# Fitting a helical minibinder to FlgN

How do you cover a greasy protein surface while accommodating the polar groups around it? That is the problem at this site on FlgN, a flagellar protein from Verrucomicrobiota. Its helices present leucine, valine and methionine side chains, with glutamine, histidine, arginine and loop backbone nearby. Burying hydrocarbon is generally favorable, but taking water away from a polar group is costly unless it finds another partner.

Target sequence, possibly one domain of the protein: MTDALQRLIEALRDELQQYGEMLALLDQQQEQVCARVADDLLATVAHIQEHGTVMQGARRQREECRTAVARTLGLHDEATFLELLPRLPVNFRPLVQALVDENNDLLRRVQQRARQNHFLLSRSMELMQSVIGSLVPQARPLTYGHAGVMASPTLPSRTLYDAVG

Starting 63-residue binder: SLEELLEGYKTEKSETESLLKYLEENGLASEEEIFTVKMYIVYLAVFIIQVKAAIKEEKEKNQ

A model of the two together, with the target as the first chain:
């Protein structure tokens, strides 16, 4: 077994760990939105952003390791895991298959939870805007210059959560 | 543009903070309404974080 294959296995395990940690952060975010816990939510969102960068790094490392294994096997640099698996040593095929399947499953769950959380934040924002809109007429005569803009800013729907993928 | 969106969120956050101060000083809202205004300010801060990250990512693509 080559050192390239061992590094790929390590990169797949590291990536899986980062998806698991992101899913836990997204679960925490969902709980905080539902419980309306404001200060904790902001800290959790910042943590999610930082971890998105870590996940991107883990994905880049795994892609480099996949390419190294593909070259060792005489395949093109863009060979997929489907193309790599039959060319691996037989005793490592089940392990690599399982790690790839687990990574795909956990990434899908991260993406789904991120979409759910985005919807919850957007809906919560809309509801709060309705409440605030009812308050603005009471404040307008005495508010200096700026209480009148309650247009719904559209949450950037994919930027935070697509950085995860 | 993302920069226009960011400035919009910042402006709305500042305006909402002024609204909160006015409401609290004059007793014009229930405790639940005050909490909702405070939550809205926090959500605007969340959106500002997200838009700033998007602007940074867009700039990195252009480098």
């Amino acid at each position: 077994m080559t050192d390239a294959l061992q590094r790929l296995i390590e990169a797949l395990r590291d990536e899986l760990q980062q998806y698991g940690e992101m899913l836990a952060l997204l679960d925490q975010q969902q709980e905080q939105v539902c419980a309306r816990v404001a200060d904790d939510l902001l800290a959790t969102v910042a943590h999610i952003q930082e971890h998105g960068t870590v996940m991107q790094g883990a994905r880049r490392q795994r892609e480099e390791c996949r390419t190294a294994v593909a070259r060792t096997l005489g395949l093109h640099d863009e060979a997929t895991f489907l193309e790599l698996l039959p060319r691996l040593p037989v005793n490592f095929r089940p392990l690599v298959q399982a790690l790839v399947d687990e990574n795909n499953d956990l990434l899908r769950r991260v993406q789904q939870r991120a979409r759910q959380n985005h919807f919850l934040l957007s809906r919560s924002m809309e509801l709060m805007q309705s409440v605030i809109g009812s308050l603005v007429p009471q404040a307008r005569p005495l508010t200096y210059g700026h209480a009148g803009v309650m247009a719904s800013p559209t949450l950037p729907s994919r930027t935070l959560y697509d950085a995860v993928g | 543009s993302l920069e226009e969106l960011l400035e919009g969120y910042k402006t709305e956050k500042s305006e909402t903070e002024s609204l909160l101060k006015y409401l609290e000083e004059n007793g014009l809202a229930s405790e639940e309404e005050i909490f909702t205004v405070k939550m809205y300010i926090v959500y605007l801060a969340v959106f500002i974080i997200q838009v700033k990250a998007a602007i940074k990512e867009e700039k990195e693509k252009n480098q």

Every structure and binding outcome here comes from computation, not experiment. A script chooses the substitutions, and each candidate is built on and compared with the baseline, meaning the best design so far. All substitutions are in the binder.

## Candidate 1

The substitution is tyrosine 9 to isoleucine, in helix 1. The tyrosine rests against target Pro153 and hydrogen-bonds to the backbone of Thr154 and Leu155. The variant is predicted to bind far less tightly than the baseline, so Tyr9 stays.

No reliable pose emerges. Isoleucine is shorter and has no hydroxyl, so losing the attachment to this target loop is a plausible cause.

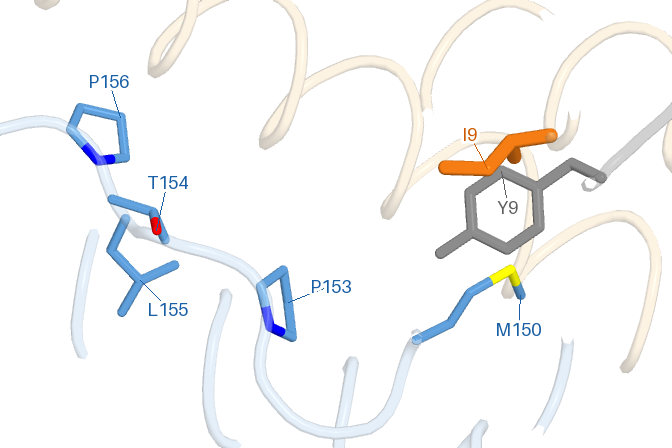
Tyrosine 9 (gray) to isoleucine (orange), with target residues including Pro153, Thr154 and Leu155 in blue. Only one of the repeated predictions is pictured each time, with dashes for its possible hydrogen bonds; a bond that most other predictions lack is treated as absent in the text.

## Candidate 2

Leucine 23 to glycine changes a helix 1 residue that only grazes target Leu135 and Gln138. In the prediction, this makes the design bind worse, and it is dropped.

Gly23 has no consistent contact, and the binder shifts, separating its Tyr9 from target Pro153 and its Tyr22 from target Ala139. Glycine favors helices poorly, so the leucine may matter mainly for supporting the binder's fold.

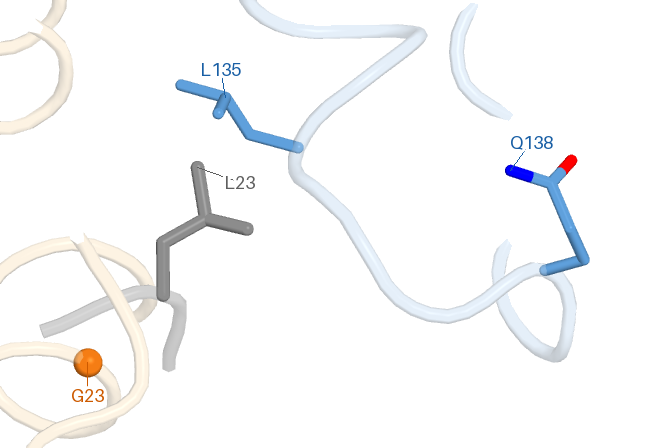
Leucine 23 to glycine, with target Leu135 and Gln138.

## Candidate 3

In helix 2, threonine 36 to tryptophan replaces a side chain nestled against target Met128 and Val131. Computed binding strength is far lower than for the baseline, which stands.

The binder cannot be placed with confidence. The likely difficulty is size, since an indole ring needs much more room than threonine.

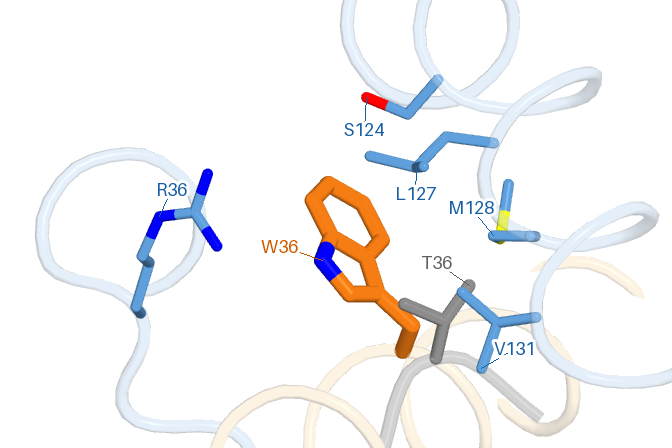
Threonine 36 to tryptophan, near target Arg36, Met128 and Val131.

## Candidate 4

Glutamate 15 to tyrosine alters a helix 1 residue in light contact with target His146 and Val149. The modelled complex holds about as tightly as the baseline's, and the substitution is not kept.

Tyr15 merely brushes target Val136 in a shifted pose, while other binder residues lose contacts with target Pro153, Leu155 and Pro156. Neither side chain engages the target much, which may explain the tie.

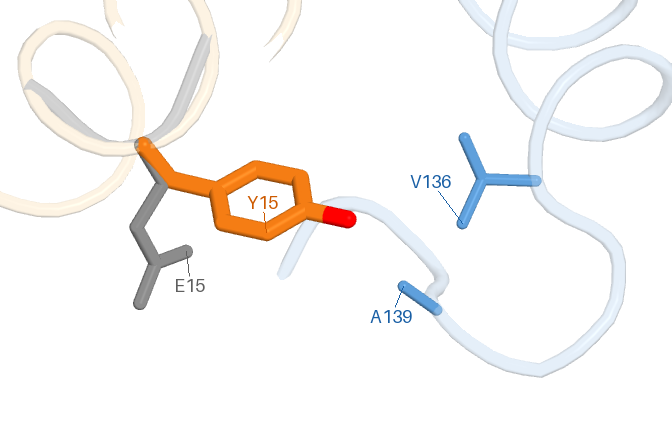
Glutamate 15 to tyrosine, with the old binder overlaid on the new pose near target Val136 and Ala139.

## Candidate 5

This combines tyrosine 9 to isoleucine, threonine 36 to leucine and isoleucine 49 to valine. The original residues touch, respectively, the target's loop around Pro153, its Met128 and Val131, and its Leu42 and Gln49. Together the substitutions are expected to make binding much worse, and none is retained.

There is no dependable pose to inspect. Ile9 alone already gives a large predicted loss, so we learn little about the other two.

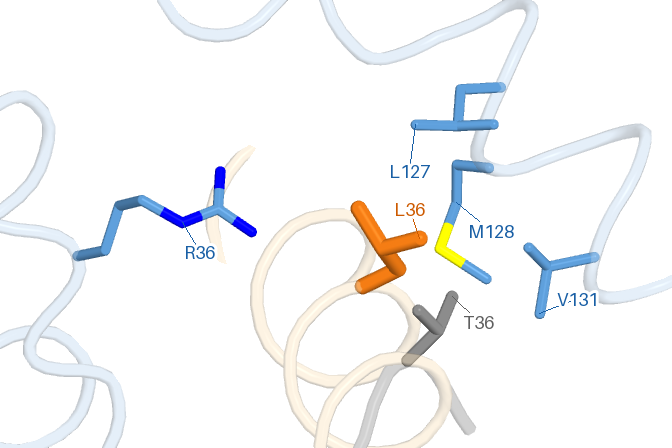
Threonine 36 to leucine, near target Arg36, Met128 and Val131.

## Candidate 6

Tyrosine 40 to histidine changes a helix 2 ring that lies against target Met125, Met128, Gln129 and Ile132 and hydrogen-bonds to Gln129. Predicted binding strength seems level with the baseline, so Tyr40 remains.

The pose shifts, but histidine touches the same residues, without the hydrogen bond. This suggests that covering the patch matters more than that bond does.

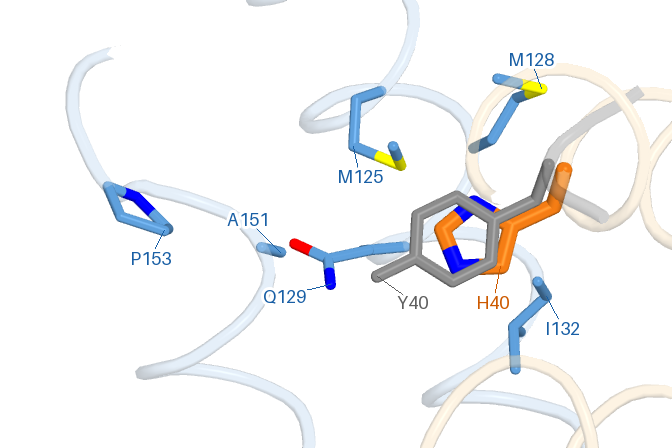
Tyrosine 40 to histidine, among target Met125, Met128, Gln129 and Ile132.

## Candidate 7

Leucine 28 to glutamate falls in the loop between the binder's helices, where leucine just skims target Gln138. The variant is predicted to bind more tightly and becomes the baseline.

Glu28 has no persistent target partner. Elsewhere, binder Glu57 gains a hydrogen bond to target Ser157 and binder Phe47 meets target Leu121, while some contacts with the target's loop disappear. Glutamate may suit a water-facing position better than leucine, but its contacts do not explain the gain.

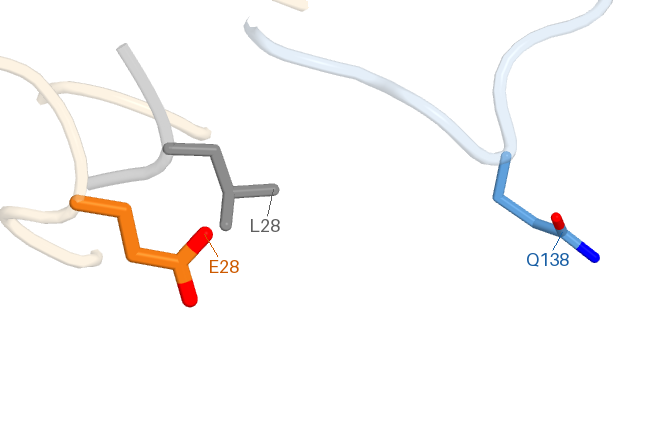
Leucine 28 to glutamate, with target Gln138.

## Candidate 8

Methionine 39 to phenylalanine replaces a helix 2 residue lying against target Arg36 and Ala38. By computation, this makes the design bind worse, so the methionine stays.

The ring keeps both partners and adds target Met128, but binder Glu57 loses its hydrogen bond to target Ser157. A rigid ring may seat the helix less comfortably, so an extra local contact need not help overall.

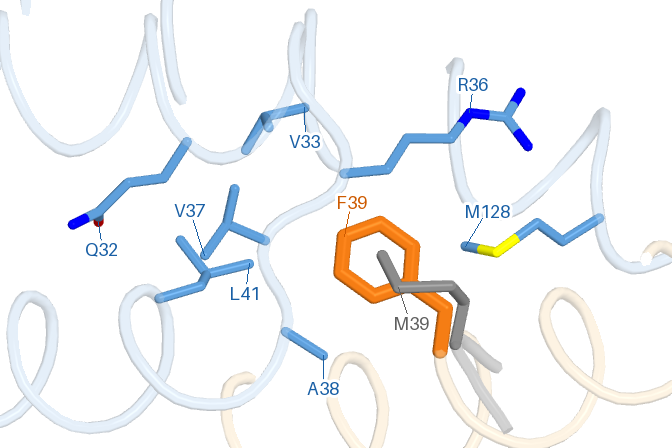
Methionine 39 to phenylalanine, near target Arg36, Ala38 and Met128.

## Candidate 9

Phenylalanine 47 to glutamate changes a helix 2 residue touching target Leu121, Met125 and Thr154. Modelled binding strength is higher than for the baseline, and Glu47 is carried forward with Glu28.

The glutamate hydrogen-bonds to target His118 and Ser152. The binder also moves, bringing its Phe35 onto target Ala38 and Leu41 and its Met39 onto target Val33. The carboxylate probably benefits from polar partners that phenylalanine cannot hydrogen-bond to, though the repacking may contribute too.

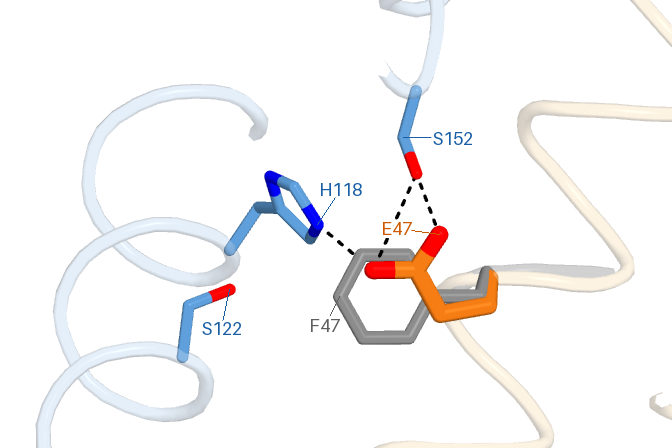
Phenylalanine 47 to glutamate, with the old binder overlaid on the new pose near target His118, Ser122 and Ser152.

## Candidate 10

Here glutamate 12 to proline comes with glutamate 33 to phenylalanine and glutamate 57 to valine. Glu12 contacts target Tyr144, Glu33 contacts target Leu135, and Glu57 now only brushes target Pro156 and Ser157. The predicted complex is far weaker than the baseline's, and all three are discarded.

No trustworthy pose results. Proline lacks a backbone NH and could disrupt helix 1, but its effect cannot be separated from the other changes.

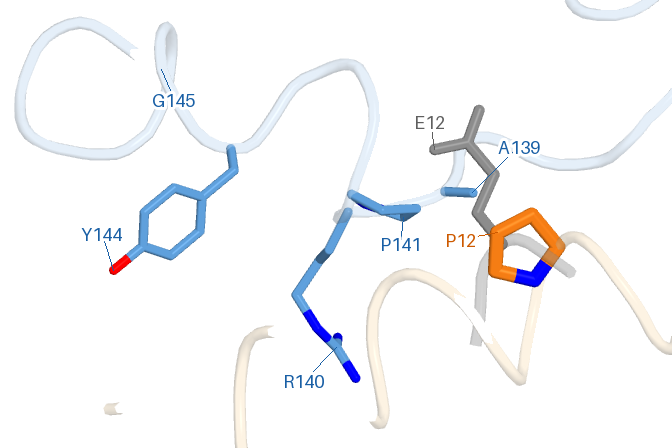
Glutamate 12 to proline, near target Arg140, Pro141 and Tyr144.

## Candidate 11

Methionine 39 to aspartate changes a side chain that now sits among target Val33, Leu41 and Leu121. The substitution is predicted to make binding much worse, leaving the baseline unchanged.

The binder's placement becomes uncertain. In this baseline's pose, with its particular neighbors, aspartate would presumably put an unpaired charge against hydrocarbon.

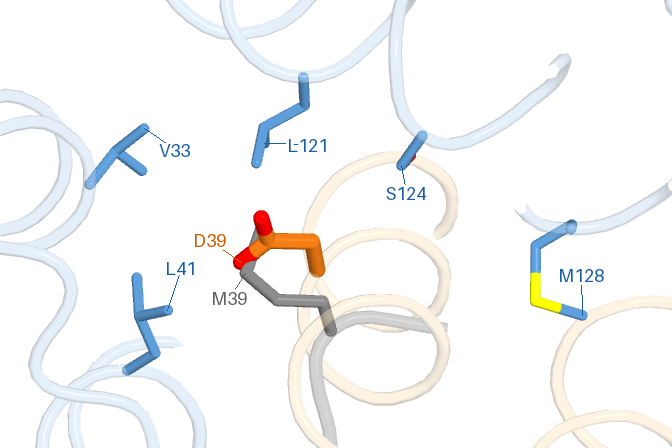
Methionine 39 to aspartate, near target Val33, Leu41 and Leu121.

## Candidate 12

Alanine 45 to leucine enlarges a helix 2 residue that touches target Val45. Expected binding strength is lower than for the baseline, so alanine stays.

Leucine keeps that contact and reaches target Gln49, but binder Ile49 loses that same glutamine, and binder Lys56 leaves target Gln56. In this arrangement, the added bulk may prop the later turns of the helix away.

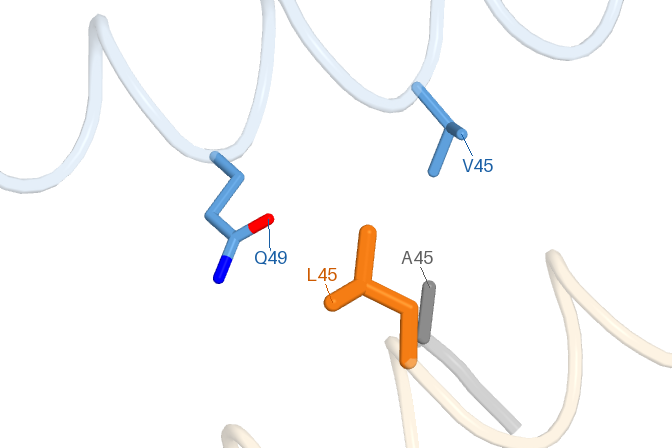
Alanine 45 to leucine, with target Val45 and Gln49.

## Candidate 13

Phenylalanine 35 to histidine alters a helix 2 ring that covers target Arg36, Val37, Ala38 and Leu41. The variant is modelled to bind less tightly than the baseline and is set aside.

Histidine retains only target Arg36, adding a hydrogen bond to its backbone. As the pose shifts, binder Lys38 forms a salt bridge with target Asp39, while binder Met39 loses target Val33 and Leu121. Here the polar gains apparently do not repay the lost hydrophobic packing.

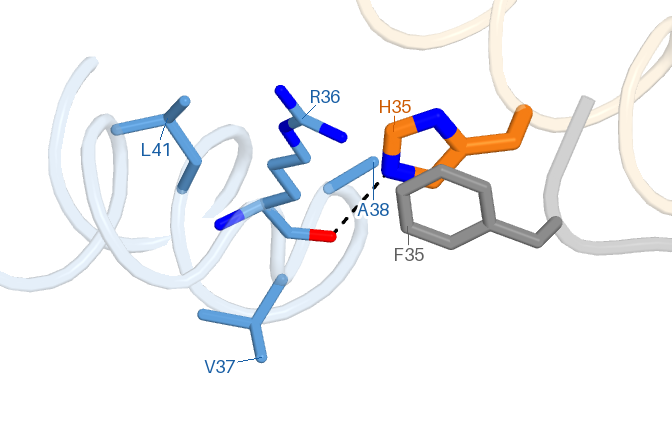
Phenylalanine 35 to histidine, with target Arg36, Val37, Ala38 and Leu41.

## Candidate 14

The substitutions are glutamate 15 to aspartate, isoleucine 41 to serine and alanine 54 to glutamate. Glu15 grazes target Arg140, while in helix 2 Ile41 meets target Leu42 and Ala54 meets target Pro153. The set makes predicted binding much worse and is not kept.

In the shifted pose, Asp15 skims target Tyr144, and neither Ser41 nor Glu54 holds a contact. Lost nonpolar packing is a reasonable explanation, though no single substitution can be blamed.

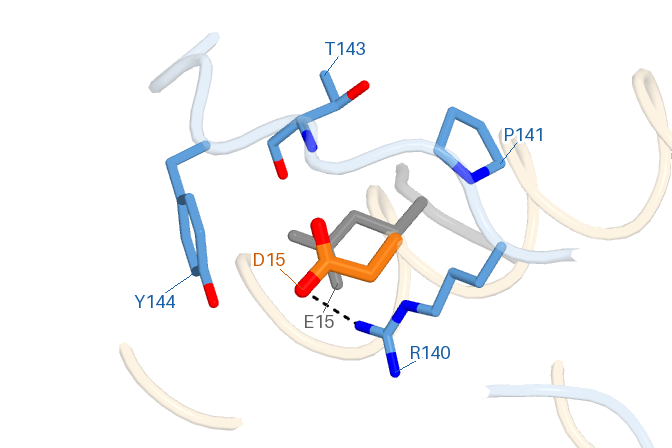
Glutamate 15 to aspartate, near target Arg140 and Tyr144.

## Candidate 15

Valine 42 to isoleucine adds one carbon to a helix 2 residue tucked against target Leu41, Val45 and Leu121. Computed binding strength is far below the baseline's, so valine remains.

Isoleucine touches target Ala38, Leu41, Leu42 and Leu121, but the binder moves. Its Phe35 loses target Leu41, and its Met39 loses target Val33 and Leu121. The fit seems close enough that even a conservative enlargement displaces the neighbors.

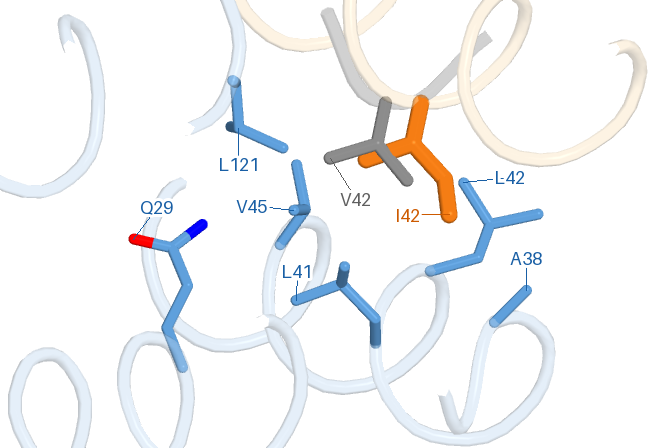
Valine 42 to isoleucine, near target Ala38, Leu41, Leu42, Val45 and Leu121.

## Candidate 16

This combines phenylalanine 35 to histidine, methionine 39 to aspartate and alanine 45 to leucine. Phe35 covers target Arg36 through Ala38 and Leu41, Met39 touches target Val33, Leu41 and Leu121, and Ala45 touches target Val45. The complex is predicted to hold more tightly than the baseline's, and all three are carried forward.

In a shifted pose, Asp39 forms a salt bridge with target Arg36 and contacts target Met128. Leu45 rests on target Leu42, His35 only brushes the arginine, and binder Thr36 gains a hydrogen bond to it.

Each substitution alone lowers predicted binding on this same baseline, so their effects do not simply add. Together they probably favor a seating in which the aspartate has a charged partner and the leucine has room.

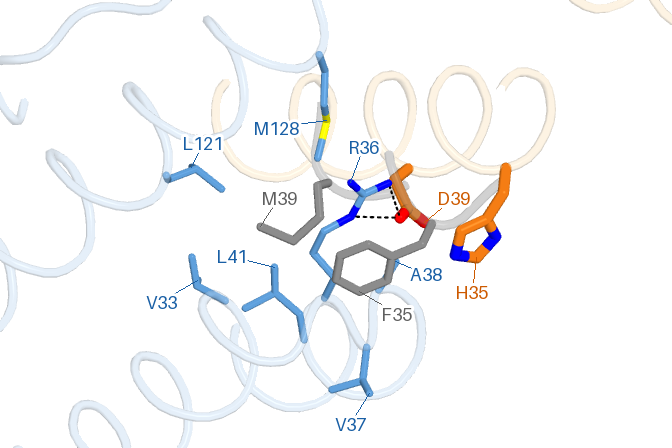
Methionine 39 to aspartate and phenylalanine 35 to histidine, near target Arg36, Leu41 and Met128.

## Candidate 17

Alanine 54 to lysine changes a helix 2 residue in slight contact with target Pro156, Ser157 and Arg158. The change is expected to make the design bind worse and is dropped.

Lysine finds no lasting partner. Repulsion from target Arg158 is possible, but the contacts do not establish a cause.

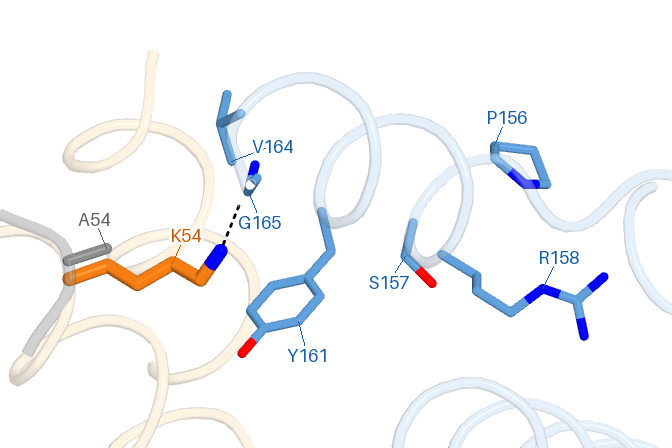
Alanine 54 to lysine, near target Pro156, Ser157 and Arg158.

## Candidate 18

Tyrosine 43 to phenylalanine alters a helix 2 residue that hydrogen-bonds to the backbone of target Val33 and lies among target Leu41, Leu121, Ser124, Met125 and Met128. Predicted binding strength seems level with the baseline, so tyrosine is kept.

Phenylalanine preserves that packing and also touches target Arg36. The ring, more than the hydroxyl, appears to do the work.

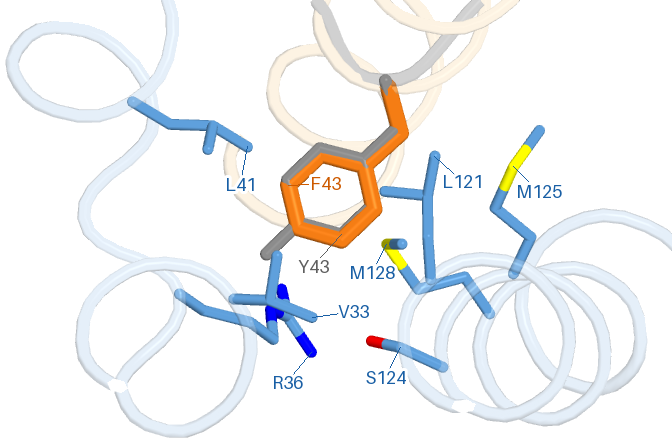
Tyrosine 43 to phenylalanine, near target Val33, Leu41, Leu121, Met125 and Met128.

## The resulting design

The best design is candidate 16, predicted to bind far better than the start and modelled with a confident interface. It carries leucine 28 to glutamate, phenylalanine 35 to histidine, methionine 39 to aspartate, alanine 45 to leucine and phenylalanine 47 to glutamate.

Final sequence: SLEELLEGYKTEKSETESLLKYLEENGEASEEEIHTVKDYIVYLLVEIIQVKAAIKEEKEKNQ

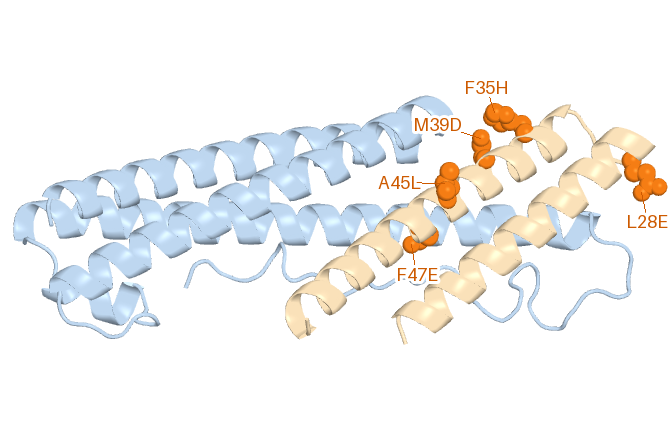
The whole final complex, with the target pale blue, the binder pale orange and side chains that differ from the start as orange spheres.

## What this target wants from a binder

The predictions favor a nonpolar face on helix 2. Binder Tyr40 and Tyr43 cover the patch around target Met125 and Met128, while binder Val42, Leu45, Val46 and Ile49 follow the target helix bearing Leu41, Leu42 and Val45. The rings allow some latitude, with histidine tolerated at 40 and phenylalanine at 43.

Around that face, the models favor polar groups with specific partners. Binder Glu47 pairs with target His118, binder Thr36 and Asp39 with target Arg36, binder Glu57 with target Arg158, and binder Tyr9 with the backbone of target Ser152. Treat His35, Asp39 and Leu45 as a package, since their predicted benefit appears only together. In the binder's loop, glutamate is preferred to leucine at 28.

The predictions argue against extra bulk at binder positions 36 and 42, isoleucine at 9, glycine at 23 and lysine at 54. Each preference comes from a particular baseline, so recheck what a side chain faces whenever the pose moves.